# Side-chain substitutions in a minibinder against a superoxide dismutase maturation protease

A loop serine, paired with a nearby lysine, marks a polar spot in an otherwise largely hydrophobic site on the nickel-type superoxide dismutase maturation protease from Cellvibrionales. The binder is a 66-residue minibinder. All structures and binding effects are computed, and none is measured.

Target sequence, possibly one domain of the protein: MSKIKLYKVTGESMLPTFRSGDYVLALKRRRIALDIGDVVVVQHPRFGTIIKRLTGITDGSTLLIAGDNRLASTPQPTLGSITPEQVIGKVIFHIAGQKTSVTHH

Starting binder: SSSDSEEERALRRLIRIARRRARRVIREIEARGGGPPPPPDPPSDVTQVPFEVDLAAAAAEEEEEE

Backbone model:
């Protein structure tokens, strides 16, 4: 069924969208809809649990992902293509960290 | 039609409950200086917080209010 998990951002690959120390809520469901532009949490065999943006979907239902931060993100060729089974959540909500002066509004 | 509407309402409730609980959990973590140290494994982009809300837990929380 549907469930929501919480992740603390510890890397800088998604700057300026997410900062290290931020939190995200990720939705996992059996038939999750993924669209280009979504942010996903992926279990990667080489790099562990990573957060990236979905930048492409191929005919074979494989996914292309990349970080928003061009300076500190693993290049797409090194990440390779991802299967939908490797997606462990789709980010649906961002919670800025307490150490950043995020607006209280 | 009613099952589709119920699924949408249930998902919105799940999200609302998850956001409320997450704010509470994050406040507790940050009050302790950010929680336990990260594992020594190769660096990941994220660390999973011990936190999960599913549809059954959200429904149970609503029943307690009644």
């Amino acid at each position: 069924m549907s469930k929501i998990k919480l992740y603390k951002v510890t890397g800088e690959s998604m700057l300026p969208t997410f900062r290290s120390g931020d939190y995200v809520l990720a939705l996992k469901r059996r038939r999750i809809a993924l669209d280009i532009g979504d942010v996903v949490v992926v279990q990667h065999p080489r790099f562990g649990t990573i957060i990236k943006r979905l930048t492409g979907i191929t005919d074979g239902s494989t996914l292309l992902i990349a970080g928003d931060n061009r300076l500190a993100s693993t290049p797409q060729p090194t990440l390779g293509s991802i299967t939908p089974e490797q997606v462990i959540g789709k980010v649906i909500f961002h919670i800025a960290g307490q150490k950043t002066s995020v607006t209280h509004h | 039609s009613s099952s589709d509407s119920e699924e949408e309402r249930a998902l919105r409730r799940l999200i609302r409950i998850a956001r409320r609980r997450a704010r509470r959990v994050i406040r507790e973590i940050e009050a302790r200086g950010g929680g336990p140290p990260p594992p020594p494994d190769p660096p990941s982009d994220v660390t999973q917080v011990p936190f999960e809300v599913d549809l059954a837990a959200a429904a149970a929380e609503e029943e307690e209010e009644e």

The binder's first helix lies across target strand residues I4, L6, Y23, L25 and F93. An extended binder segment, including a short strand, pairs with the target backbone at I4, L6, K8 and T10, placing binder D45 beside target S13 and K52. Each variant is made from the current lead, initially the starting binder.

## 1. A18E/R19E/E30F/D45N

In the binder's first helix, A18 contacts target I4, R19 lies against target L25 and F93, and E30 hydrogen-bonds to target Y23. Loop residue D45 forms a salt bridge with target K52. Against the current lead, the variant is predicted to be a far poorer binder.

No reliable complex emerges. Carboxylates at 18 and 19 probably suit the hydrophobic strands badly, although no substitution is isolated.

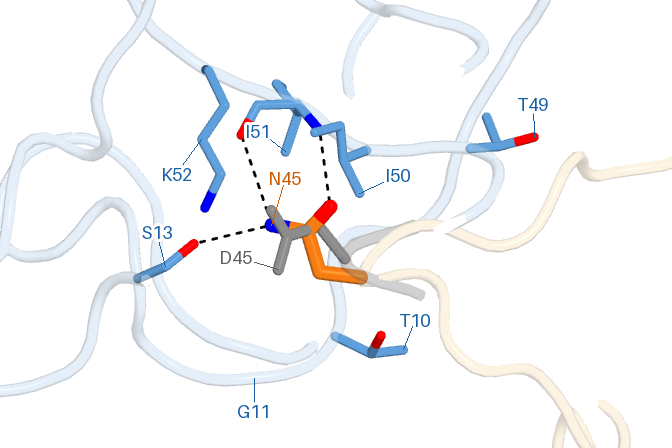
D45N beside target S13, I51 and K52, with the old side chain gray, the new one orange and target residues blue. Each close-up shows one of several predicted models, with close polar atoms joined by dashes; the text counts only contacts that most of the models share.

## 2. L14Y/R19K/R32A/E66D

Helix residue L14 touches target S2 and I4, and R19 touches target L25 and F93. Binder R32 and E66 make no lasting contact. These substitutions are expected to leave binding about the same, and the lead stands.

Y14 adds a hydrogen bond to the target I4 backbone, while binder V53 loses its own, possibly an even trade. K19 keeps the arginine's contacts, presumably through its similar aliphatic stem.

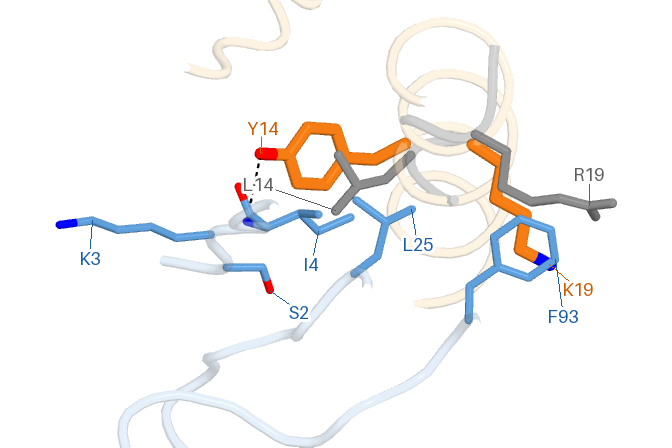
L14Y and R19K with target S2, K3, I4, L25 and F93.

## 3. V46A/V53F/L55V/E61A

Strand residue V46 nestles among target Y7, K8, T49 and I51. Binder V53 and L55 pair with the backbone of target I4 and S2, while E61 lies clear. The modelled variant plausibly binds worse and is dropped.

The binder shifts: A46 only grazes the target, F53 and V55 now pair with target L6 and I4, and D45 loses its hydrogen bonds to target T10. Alanine may be too small to hold the strand in register.

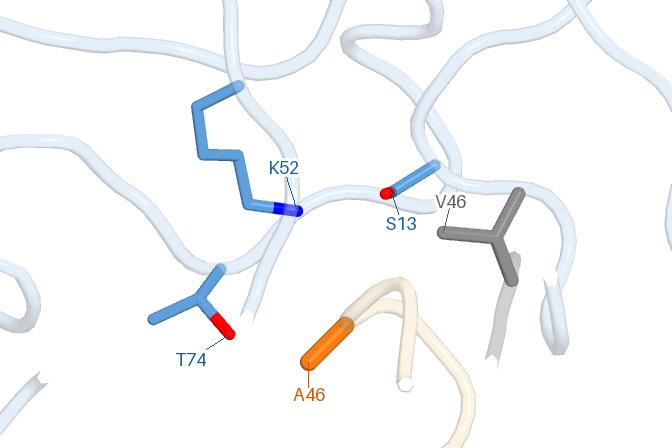
V46A near target S13, K52 and T74, with the old binder superposed on the new pose.

## 4. L14F/V49L/F51W/V53M

Binder L14 contacts target S2 and I4. In the extended segment, V49 meets target L6 and Y23, F51 meets target K5, L6 and L25, and V53 pairs with target I4. The variant is predicted to be about as able to bind, so the lead is unchanged.

F14 also reaches target K3, L49 adds target K8, W51 rests on target I4 and L6, and M53 keeps the backbone pairing. These positions appear to accept larger hydrophobic groups without net benefit.

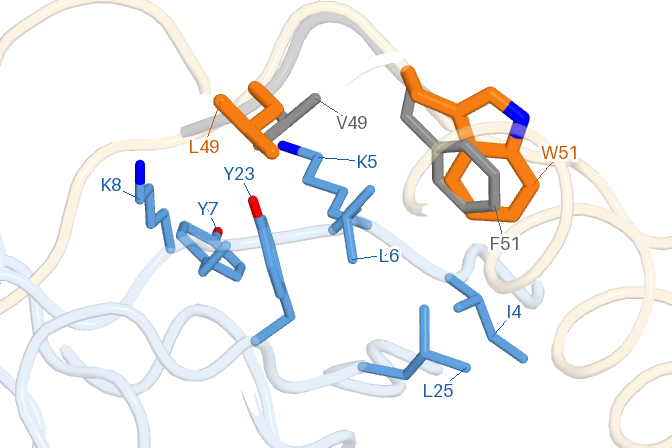
V49L and F51W with target I4, L6, K8, Y23 and L25.

## 5. A22W/E30T/D54Y

Helix residue A22 faces target L6 and L25, E30 bonds to target Y23, and loop residue D54 touches target K3. Relative to the current lead, this set is predicted to give a much poorer binder.

The variant cannot be placed with confidence. Tryptophan in an alanine-sized space may lift the helix off the sheet, though the other substitutions could contribute.

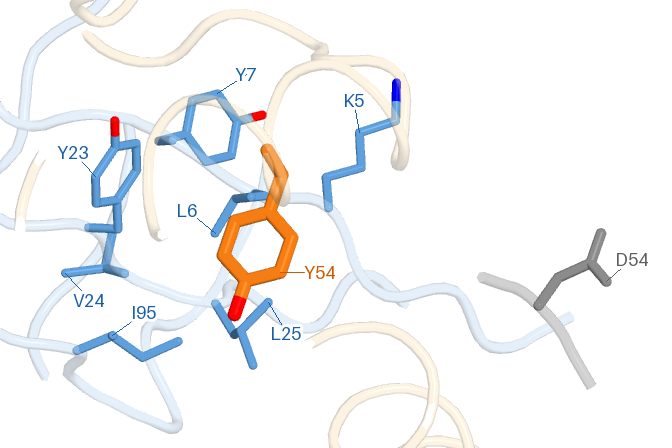
D54Y, with the variant superposed on the earlier pose and target K5, L6, Y7, Y23 and L25 drawn.

## 6. E30D/P43Q/D45N/V46L

Binder E30 bonds to target Y23, and loop residue P43 skims target F47. D45 engages target S13, K52 and the I51 backbone, while V46 sits between target Y7 and I51. Introducing these substitutions is expected to leave binding essentially intact, and the lead stays.

N45 loses the salt bridge but keeps hydrogen bonds to target S13 and I51, and D30 loses target Y23. L46 extends to target V9, V41 and I50, and Q43 settles against target F47. Either the charge at 45 is dispensable or the added packing compensates.

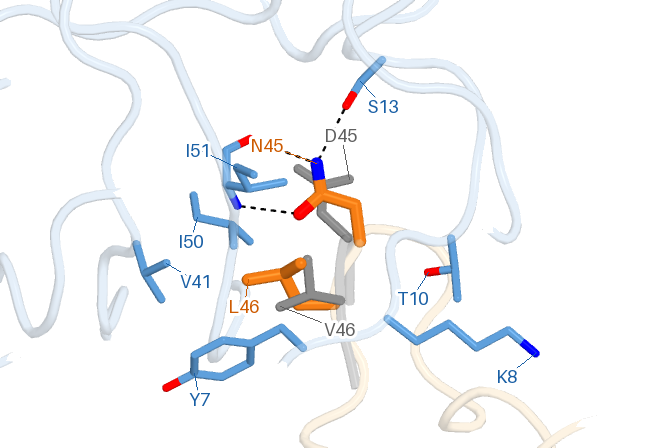
D45N and V46L with target Y7, T10, S13, V41, I50 and I51.

## 7. I26W/G34T/V53Y/L55Y

Helix residue I26 fits among target L6, Y23 and I95, and loop residue G34 brushes target K8. V53 and L55 pair with the target backbone. With these substitutions, predicted binding is far worse.

There is no dependable pose to inspect. One possibility is that an indole at 26 overfills the hydrophobic patch that isoleucine occupies.

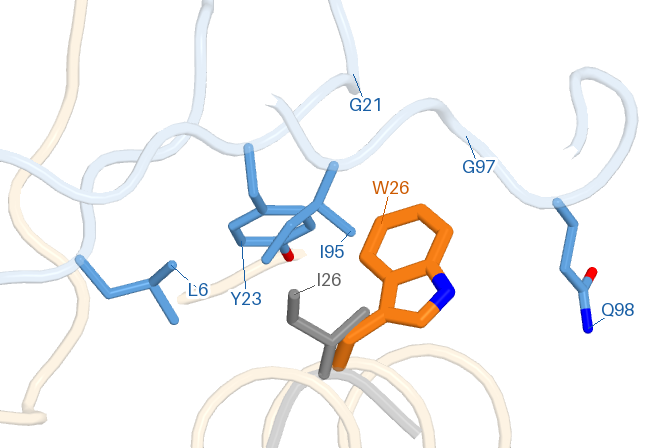
I26W with target L6, Y23, I95 and Q98.

## 8. A18N/A22Y/I26R/E30Q

These residues line one face of the binder helix, running from A18 on target I4, through A22 and I26 on target L6, to E30 at target Y23. The variant is computed to be far less able to bind.

No trustworthy arrangement is found. Bulk at 22 and polar or charged groups at 18 and 26 probably disrupt a close hydrophobic fit.

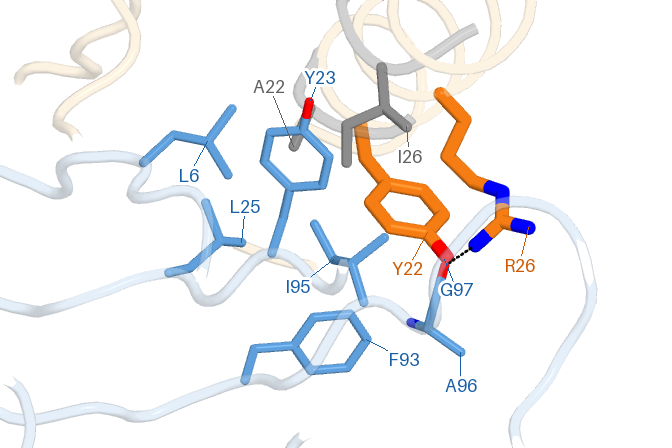
I26R and A22Y with target L6, Y23, L25, F93 and I95.

## 9. I29K/E30D/F51E

Helix residue I29 grazes target Y23, to which E30 hydrogen-bonds, and F51 covers target K5, L6 and L25. Compared with the current lead, the variant is predicted to be a poorer binder.

E51 disengages, D30 bonds to target Q98 instead, K29 stays peripheral, and binder I26 loses target L6. Because E30D is tolerated in variant 6, replacing the aromatic ring with a charge is the likelier cause.

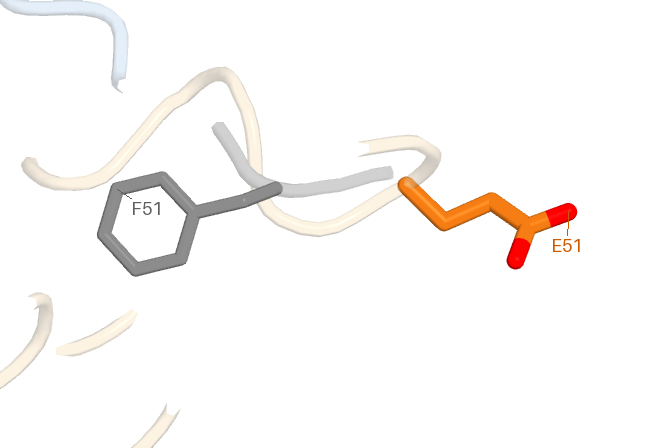
F51E, with the old binder superposed on the new pose and no target residue near enough to draw.

## 10. I26A/V46I/F51Q

Binder I26 and F51 both contact target L6, while V46 lies against target Y7 and I51. Introducing this set is expected to lower binding.

A26 retains only target Y23, and Q51 makes only glancing contact, whereas I46 keeps most of valine's neighbours. Reduced hydrophobic coverage around target L6 is the probable cost.

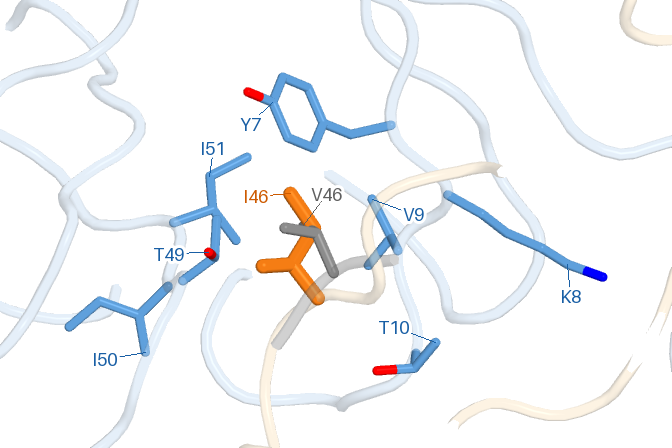
V46I with target Y7, T10, T49, I50 and I51.

## 11. R19Y/A22V/G34W/F51I

Binder R19, A22 and F51 all touch target L25, and G34 lies near target K8. So substituted, the binder is predicted to bind far worse.

Its position is too uncertain to assign contacts. Every variant that enlarges A22 so far fares very poorly, suggesting that even valine crowds the sheet, but each also carries other substitutions.

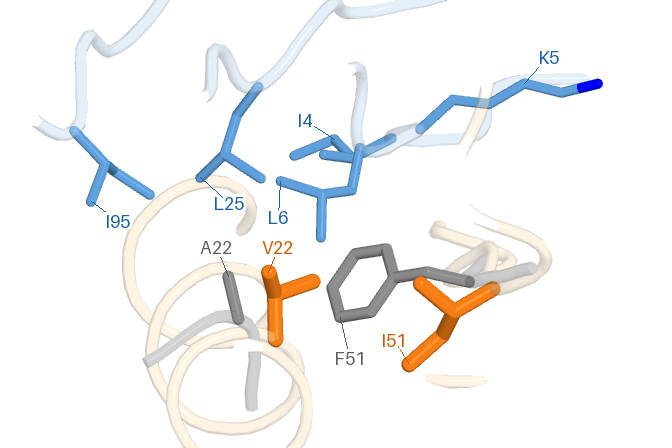
F51I and A22V with target I4, K5, L6, L25 and I95.

## 12. R19K/P43G/Q48E

Binder R19 rests on target L25 and F93, P43 skims target F47, and strand residue Q48 contacts target Y7. The variant is predicted to be better able to bind and becomes the current lead.

E48 keeps target Y7 and adds a salt bridge with target K5. K19 preserves the earlier contacts, and G43 remains marginal. The new charge pair is the likeliest explanation, although glycine may also relax the loop.

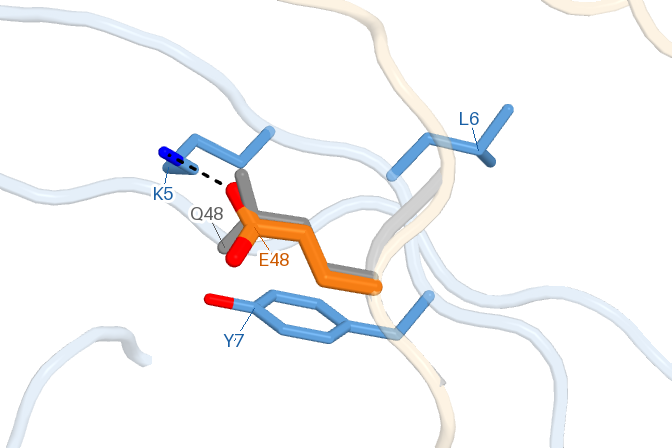
Q48E with target K5, L6 and Y7.

## 13. L11F/G35L/T47R/L55Y

Helix residue L11 touches target L27, while loop residue G35 has no stable partner. Strand residue T47 pairs with the target K8 backbone, and L55, in the second helix, touches target S2. Against the current lead, the variant is predicted to be a better binder, and all its substitutions are carried forward.

L35 now contacts target K8, and R47 adds target T10 while keeping its backbone pairing. F11 and Y55 retain their predecessors' partners. Broader coverage at the edges of the site may explain the gain.

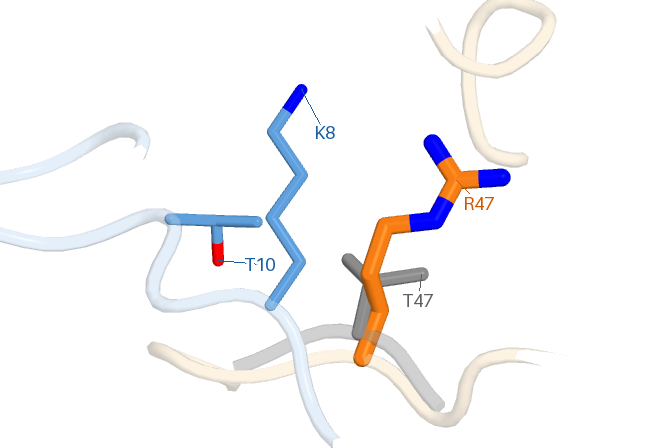
T47R with target K8 and T10.

## 14. L14I/D45H/E48Y

Binder L14 contacts target I4, D45 engages target S13, I51 and K52, and E48 pairs with target K5. Introducing these substitutions is expected to lower binding sharply, and they are discarded.

H45 and Y48 form no salt bridges, and I14 scarcely reaches target I4. Unlike asparagine in variant 6, histidine also loses the hydrogen bonds to target S13 and the I51 backbone, suggesting that its ring fits this polar pocket poorly.

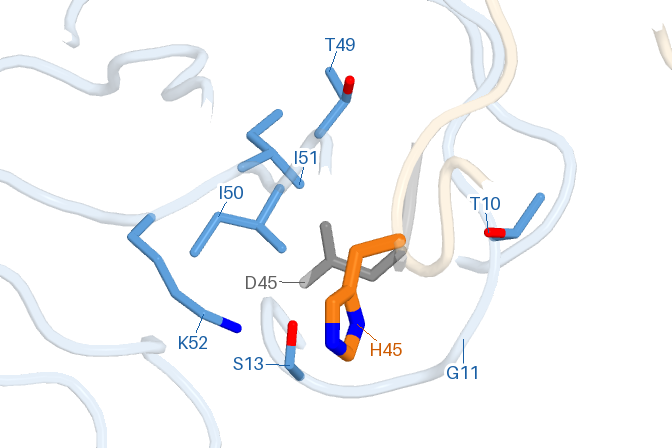
D45H with target T10, G11, S13, I51 and K52.

## 15. F11I/K19I/S44Q

Binder F11 contacts target L27, K19 contacts target F93, and loop residue S44 hydrogen-bonds to the backbone of target F47 and T49. The modelled variant plausibly binds worse and is not kept.

Q44 loses those bonds and I11 makes only faint contact, while I19 still lies against target L25 and F93. The short hydroxyl side chain at 44 and the ring at 11 are therefore the likelier losses.

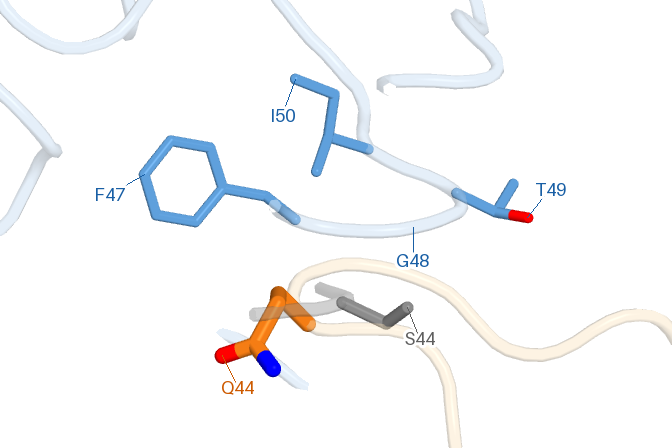
S44Q with target F47, G48, T49 and I50.

## 16. F11L/L14Y/R47T/Y55L

Binder F11, L14, R47 and Y55 touch target L27, I4, T10 and S2, respectively. The variant is predicted to be less able to bind, so the lead stands.

The restored starting residues at 11, 47 and 55 lose those side-chain contacts, while Y14 again bonds to the target I4 backbone. Since L14Y is tolerated in variant 2, at least one of F11, R47 and Y55 probably contributes to the lead's advantage.

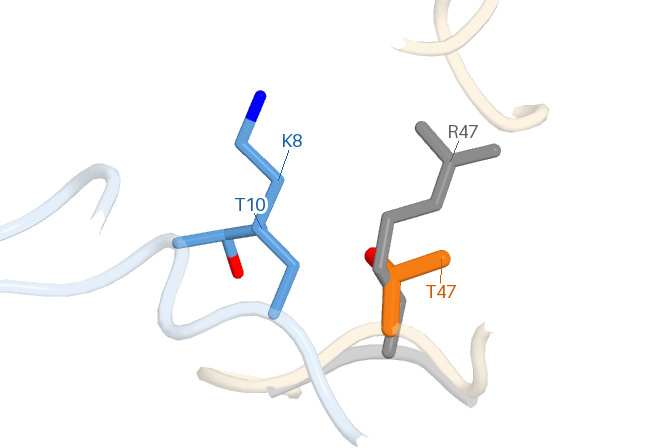
R47T with target K8 and T10.

## Final design and site preferences

The best design is variant 13, which carries L11F/R19K/G35L/P43G/T47R/Q48E/L55Y relative to the start. It is predicted to bind better than the starting binder, with moderate confidence in the modelled interface.

Final binder: SSSDSEEERAFRRLIRIAKRRARRVIREIEARGGLPPPPPDPGSDVREVPFEVDYAAAAAEEEEEE

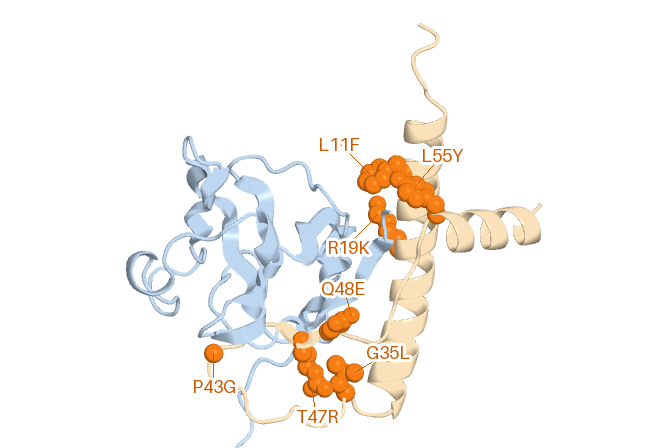
The final complex, with the target pale blue, the binder pale orange and side chains that differ from the start as orange spheres.

Because substitutions come in groups, preferences at single positions are inferences. The predictions favor a close-fitting helix, with alanine at binder positions 18 and 22 and isoleucine at 26, and an aromatic residue at 51 beside target L6. In the extended segment, they favor intact backbone pairing, serine at 44, aspartate or possibly asparagine at 45 beside target S13, and valine or leucine at 46.

Around this core, they favor glutamate at 48 opposite target K5, a long aliphatic stem at 19 over target F93, and binder F11, L35, R47 and Y55 as a group. They disfavor bulk or charge at 18, 22 and 26, polar residues at 51, glutamine at 44, histidine at 45, and trimming 26 or 46 to alanine.